Mutational analysis of a nanobody against a YCII-related protein

The starting design is a nanobody (VHH) modelled against a YCII-related domain-containing protein from Actinomycetes. Both chains are numbered sequentially, without an antibody numbering scheme.

Target: MKYILLAYTNKADWDSVDIESPEFLAMCQFYEDLGKELTESGEFVATEGLAHPSLTTTVRKGEGGAVAVDGPYAESKEVLASYAIVDTASHDRAVEIAARIAEAVGDTIEIRPIPDGAEGSVPADGAAPAGS

Starting design: QVQLVESGGGLVQPGGSLRLSCAASGFTRFIDIMAWFRQAPGKEREGVSWLHVHSGKTTYVDSVKDRFTISRHNANNTVYLQMNMLKPEDTAIYYCAAIELIVPIFEPGARYYWGQGTQVTVSS

Predicted complex (target, then binder):
Amino acid sequence: MKYILLAYTNKADWDSVDIESPEFLAMCQFYEDLGKELTESGEFVATEGLAHPSLTTTVRKGEGGAVAVDGPYAESKEVLASYAIVDTASHDRAVEIAARIAEAVGDTIEIRPIPDGAEGSVPADGAAPAGS
Amino acid sequence: QVQLVESGGGLVQPGGSLRLSCAASGFTRFIDIMAWFRQAPGKEREGVSWLHVHSGKTTYVDSVKDRFTISRHNANNTVYLQMNMLKPEDTAIYYCAAIELIVPIFEPGARYYWGQGTQVTVSS
Repeated sequence: MKYILLAYTNKADWDSVDIESPEFLAMCQFYEDLGKELTESGEFVATEGLAHPSLTTTVRKGEGGAVAVDGPYAESKEVLASYAIVDTASHDRAVEIAARIAEAVGDTIEIRPIPDGAEGSVPADGAAPAGS
Repeated sequence: QVQLVESGGGLVQPGGSLRLSCAASGFTRFIDIMAWFRQAPGKEREGVSWLHVHSGKTTYVDSVKDRFTISRHNANNTVYLQMNMLKPEDTAIYYCAAIELIVPIFEPGARYYWGQGTQVTVSS
């Protein structure tokens, strides 16, 4: 089953990172090694890093139509920095991967399953789902 | 694509001052850090000063602390290095760097853009 892993980082840490520190270099090496491991196991699906949160635009419904404003949906000391999608045999395996990331990097990882949509679905007309 | 153009290098006597500038152009929206590096003859390139674009925080290598000041003029990512009380050991090619923090899970996290460098020579 696919899981999205949402990595949240401290904004003040982002704004002061020492990119020549042993800690930063170790984080980069950890991510490279983990990516290779999950690719070899077939668990890696996708990942992207996001730009600085100051480049966020939030769009909401307003009375005269959609309204776009600068800044995140909610103000927080922790900001979304990156995501990954993994395909694992169990939720416990997805939690194990996220725990390794949180421990190595110090980010908070939110995990949510991504339903297949085809397997175990109930059709809109009430027909029994195939093969569940 | 980010392009960097340094200027302000030259020959100066010990105790003198120079101001280097670095003009960043092209697609600079994602630059997180502007920095100065230097490379003395026969030495590896070393970091000198860093400016975090979003917070304004500055840091310096110990050997230039209190003599060098990194600053920026405005939102166009033009940066300066004010170098005071110059010493012969400050003689080097000075490089401007623009740095994007790219931290996807599973990929290494910094992309550098480099200028061509400007020579600073400190001698009597």

The binder's CDR3 places I105 and F106 against a largely hydrophobic surface of target helices and strands. CDR2 lies along target residues D15 to V17 and reaches target H52 and S54, while CDR1 meets target I19, A51 and L55. All structures and binding effects here come from computation, not experiment. Each mutant is compared with the reference, the best design so far, and all mutations are in the binder.

1. Introduced into the starting design, I105->Y produces no net change in predicted binding. Tyrosine keeps the contacts with target A7, Y31, Y83, A84 and I101, reaches L5 and hydrogen-bonds to the A7 backbone. The site appears to have room for a ring, but the reference is unchanged.

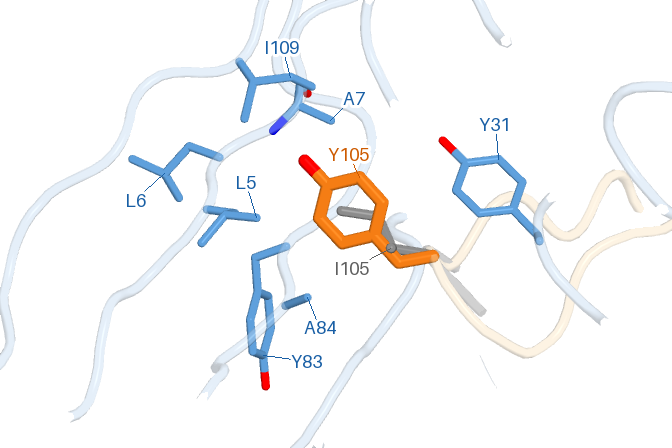
I105->Y near target L5, A7, Y31 and Y83, with the old side chain gray, the new one orange and target residues blue. In every panel, a dashed line is a polar contact in that particular model; only those that persist from model to model count as bonds in the text.

2. Y112->M is expected to leave binding as is. Either CDR3 side chain rests against target I19, so the ring seems dispensable, although binder I33 loses its own contact there. Tyrosine stays.

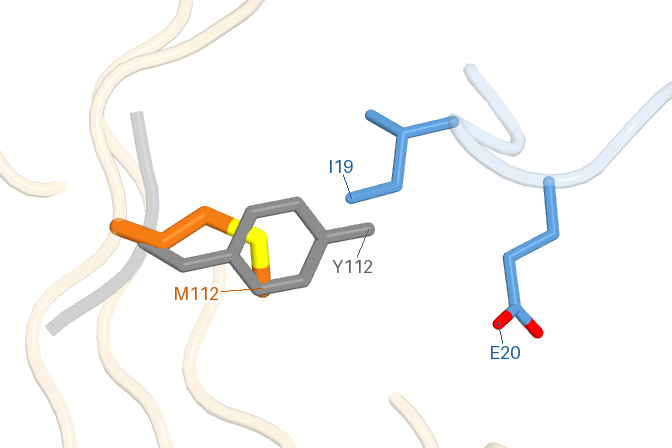
Y112->M beside target I19 and E20.

3. If S55->D + F106->I were made, binding would probably be compromised. Aspartate loses serine's hydrogen bond to the target D15 backbone and puts a negative charge beside an acidic residue. Isoleucine, shorter than phenylalanine, no longer reaches target L34, L38, A84 or V86. Either could account for the loss, and both are discarded.

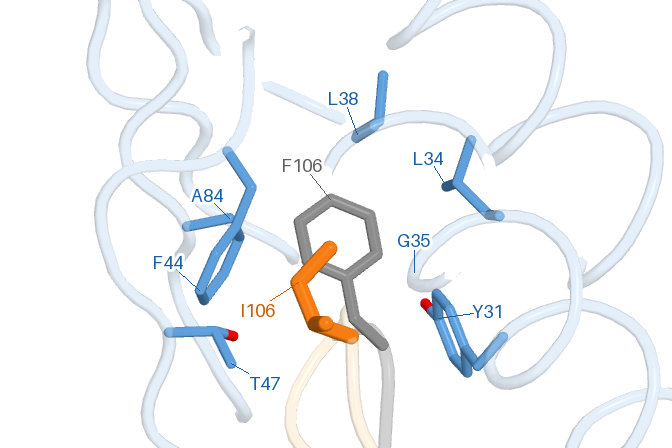
F106->I among target Y31, L34, L38 and F44.

4. With H52->R in place, predicted binding stays level. Arginine preserves this CDR2 position's hydrogen bond to the target V17 backbone and its contact with S16, but leaves D15. No salt bridge forms, and histidine is retained.

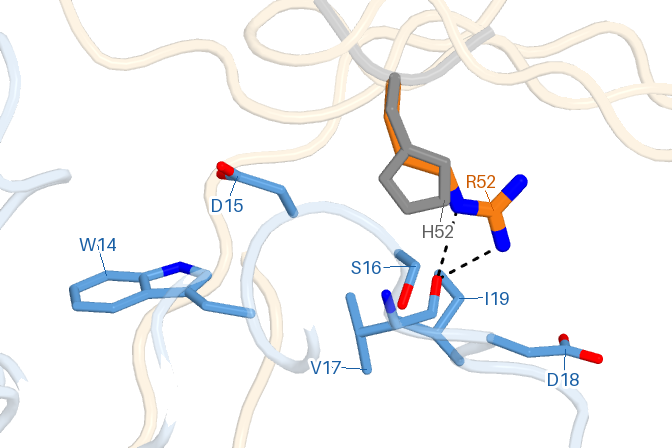
H52->R along target D15, S16 and V17.

5. L101->V makes the binder engage the target no differently in the prediction. This CDR3 position trades target V17 for I19 and F24, plausibly an even exchange of hydrophobic contacts. Leucine stays.

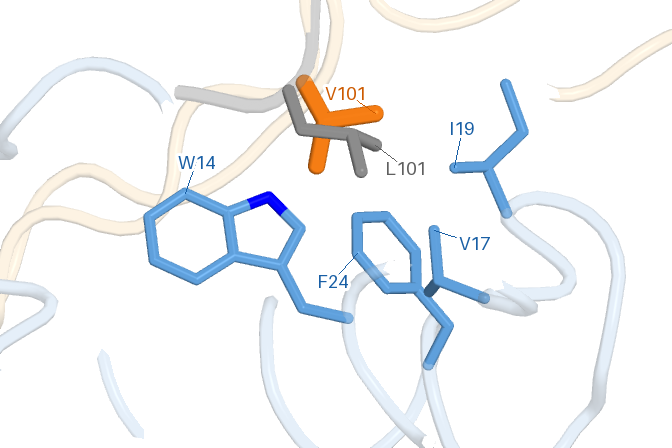
L101->V near target V17, I19 and F24.

6. Introduced into the reference, V103->S produces no net change in computed binding. The CDR3 valine's contact with target M27 gives way to a main-chain hydrogen bond with target S82, which may offset it. Serine is not adopted.

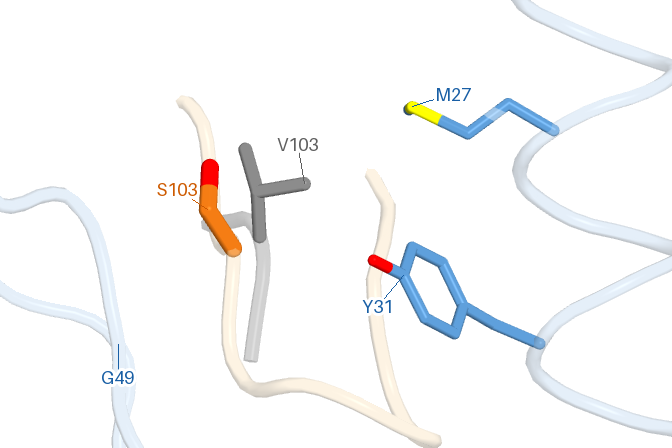
V103->S near target M27, Y31 and G49.

7. D32->Y + I33->L is expected to weaken binding severely. In CDR1, tyrosine settles against target W14, which aspartate only grazes, and leucine keeps the contact with target I19. These contacts do not explain the loss, and the pair is dropped.

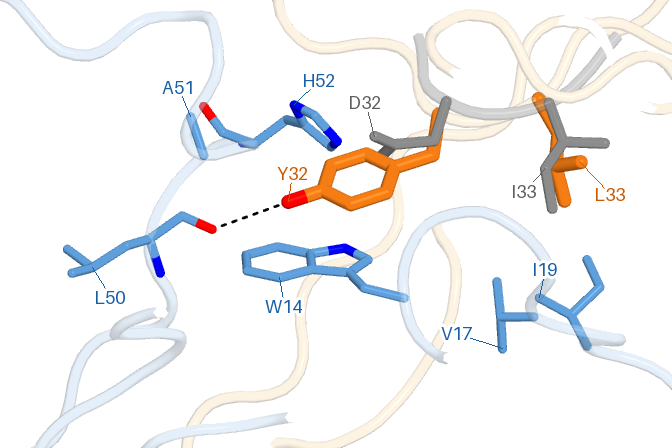
D32->Y + I33->L near target W14, I19 and H52.

8. If H54->F + P104->A were made, binding would probably be improved. Phenylalanine gives up a hydrogen bond to target S54 but keeps target H52 and adds the nonpolar L55. In CDR3, alanine retains target E48 and loses G49, and removing the proline ring may let the loop settle differently. This mutant cannot separate their contributions, and it becomes the reference.

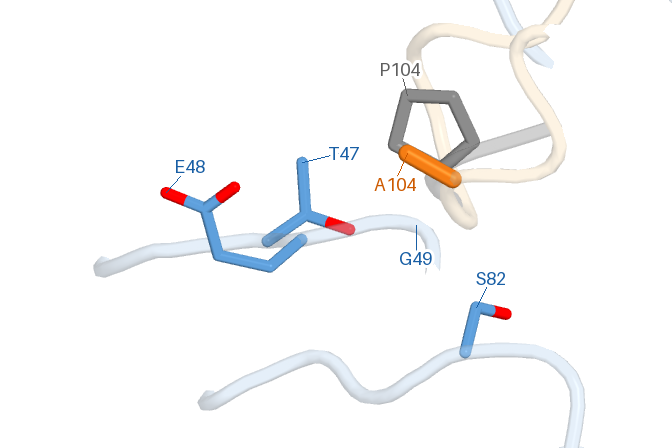
P104->A beside target T47, E48 and G49.

9. With A104->N + F106->L in place, modelled binding stays level. Asparagine adds target T47 and G49, hydrogen-bonding to the G49 backbone. Leucine holds target Y31, L34, G35, L38 and F44 but falls short of A84, V86 and I101. A gain may be masking a loss, and neither mutation is kept.

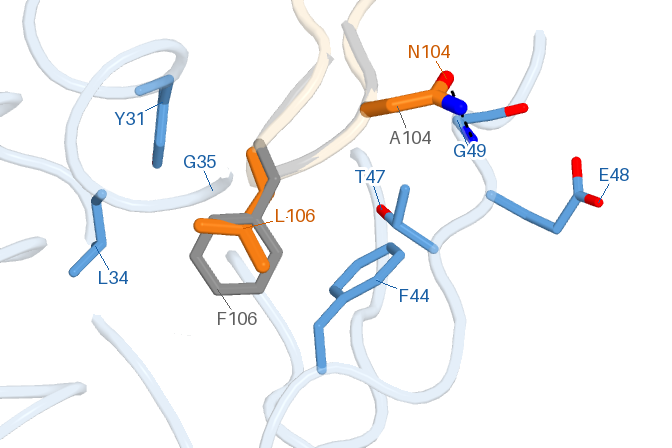
A104->N + F106->L near target L34, F44, T47 and G49.

10. F54->L + A104->L makes the binder's predicted binding much worse. L54 keeps target H52 but loses L55, and L104 touches only target E48, as alanine does. Elsewhere, binder F30, F106 and E107 lose target A51, V86 and T47, respectively, suggesting a wider shift. The reference stands.

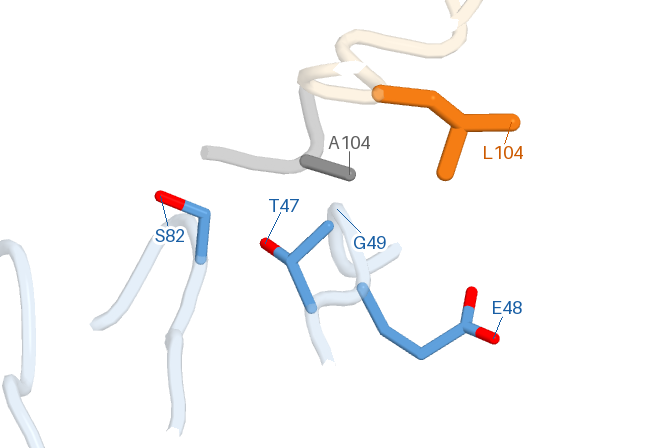
A104->L beside target E48, G49 and S82.

11. Introduced into the reference, I33->T produces a loss in predicted binding. The smaller, polar threonine leaves target I19 and finds no stable partner, and binder H52 loses its hydrogen bond to the target V17 backbone. New contacts from binder L101 to target W14 and F24 do not compensate. Isoleucine, which may help seat this target loop, is retained.

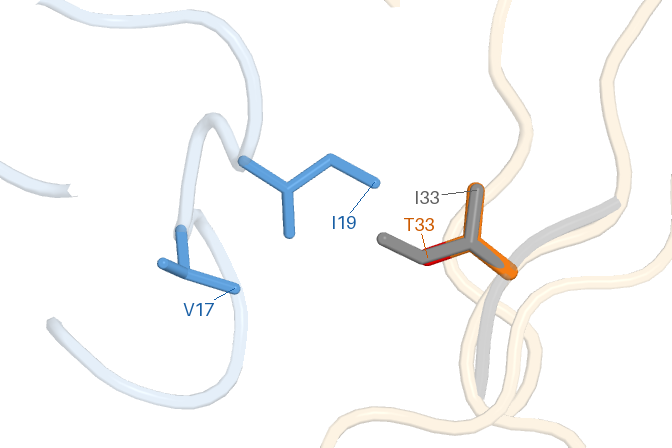
I33->T near target V17 and I19.

12. P108->W is expected to improve binding. Tryptophan keeps the CDR3 proline's contacts with target M27, C28 and Y31 and extends to target F24 and V105. The broad indole probably covers more of this hydrophobic helix face. W108 enters the reference.

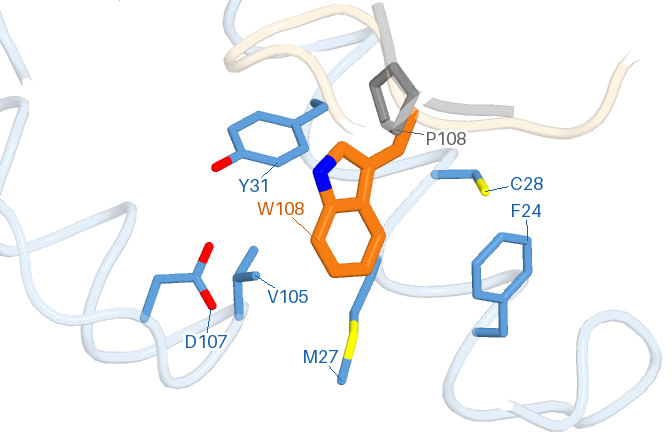
P108->W against target F24, M27, C28 and Y31.

13. If F54->L + Y112->R were made, binding would probably be badly compromised. Leucine keeps target H52 and L55 this time, and arginine forms a salt bridge with target E20, which tyrosine only brushes. However, binder I33 loses target I19 and binder F106 loses target Y31. F54->L is shared with mutant 10, making it a suspect, but it is not tested alone. Both mutations are discarded.

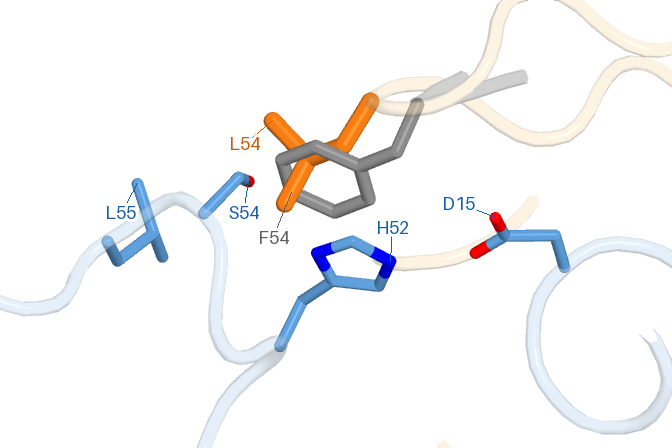
F54->L near target H52, S54 and L55.

14. With F54->H in place, computed binding stays level. Histidine gives up target L55 and recovers the hydrogen bond to target S54. Either flat ring therefore seems suitable beside target H52, hinting that P104->A contributes to the gain in mutant 8, although the background now differs. F54 stays.

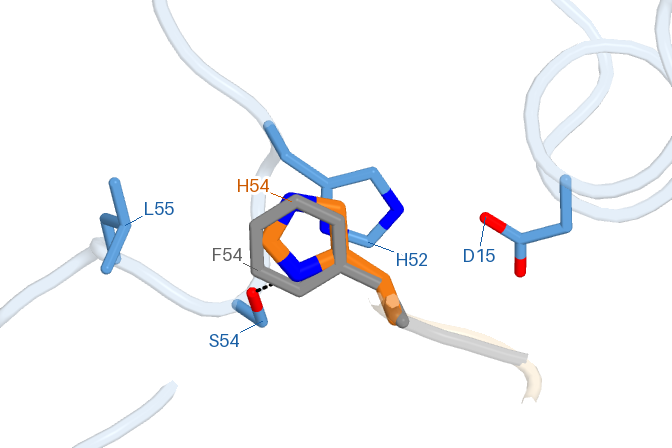
F54->H near target H52, S54 and L55.

15. V103->P + A110->L makes the binder bind the target better in the prediction. In this reference valine meets target W14 and A81 and makes a main-chain hydrogen bond to S82, all of which proline keeps while adding G49. Also in CDR3, leucine lies against target I19 and F24, whereas alanine scarcely reaches I19. Binder D32 gains a hydrogen bond to target W14, and binder F106 exchanges target Y31 for I97 and I101. A stiffer loop and added hydrophobic contact could each help, and both mutations are carried forward.

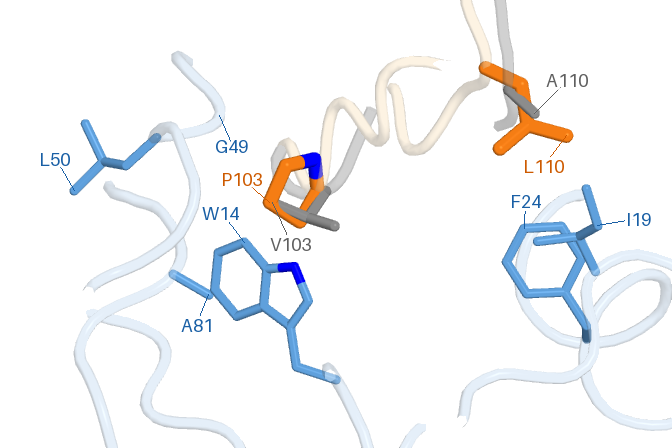
V103->P + A110->L near target W14, I19, F24 and G49.

16. Introduced into the reference, I105->L produces no net change in predicted binding. Leucine loses target Y83 and gains I101, while the main-chain hydrogen bonds to target T47 and S82 persist. As with tyrosine, the site seems to accept varied bulky side chains. Isoleucine stays.

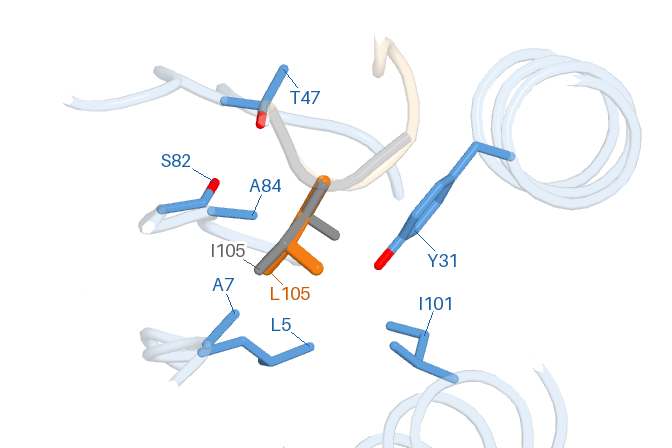
I105->L among target L5, A7, Y31 and A84.

17. I33->R + S55->Y is expected to weaken binding drastically. The mutant cannot be placed reliably on the target, so its contacts are unknown. A charge facing target I19, or a bulky ring where serine bonds to the target D15 backbone, could be responsible. The pair is rejected.

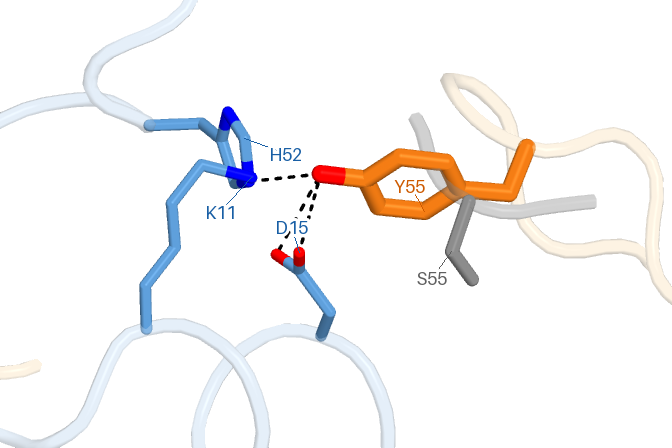
S55->Y near target K11, D15 and H52.

The best design is mutant 15, which carries H54->F + V103->P + P104->A + P108->W + A110->L. Its interface is modelled with confidence, and its predicted binding is far better than that of the starting design.

Final design: QVQLVESGGGLVQPGGSLRLSCAASGFTRFIDIMAWFRQAPGKEREGVSWLHVFSGKTTYVDSVKDRFTISRHNANNTVYLQMNMLKPEDTAIYYCAAIELIPAIFEWGLRYYWGQGTQVTVSS

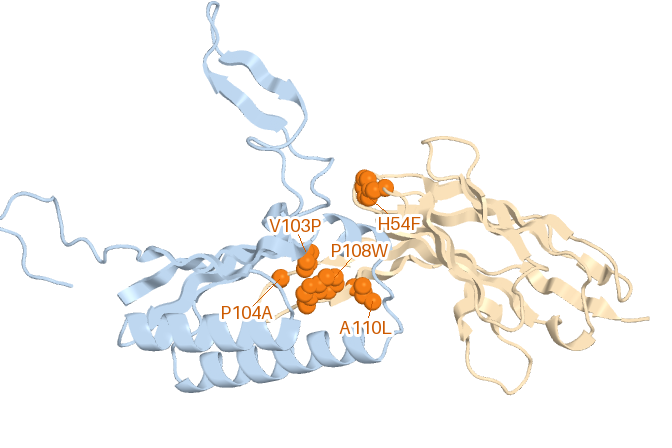
The final complex, with the target pale blue, the binder pale orange and side chains that differ from the start as orange spheres.

For this target, the predictions favor a hydrophobic CDR3 secured by main-chain hydrogen bonds to target T47 and S82. Binder position 105 accepts isoleucine, leucine or tyrosine, while phenylalanine at 106 reaches furthest among target L34, L38, F44, A84 and V86. Tryptophan at 108, against target F24, M27 and Y31, gives the only gain isolated to one mutation. Binder P103 and L110 are favored as a pair, as are F54 and A104, though histidine serves about as well at 54.

Around the target's D15 to I19 segment, the predictions favor isoleucine at binder position 33, serine at 55 and a hydrogen-bond donor at 52. They argue against a small polar residue at 33 and, less firmly because these come only in pairs, against arginine at 33, leucine at 54, aspartate or tyrosine at 55, isoleucine at 106, and D32->Y + I33->L.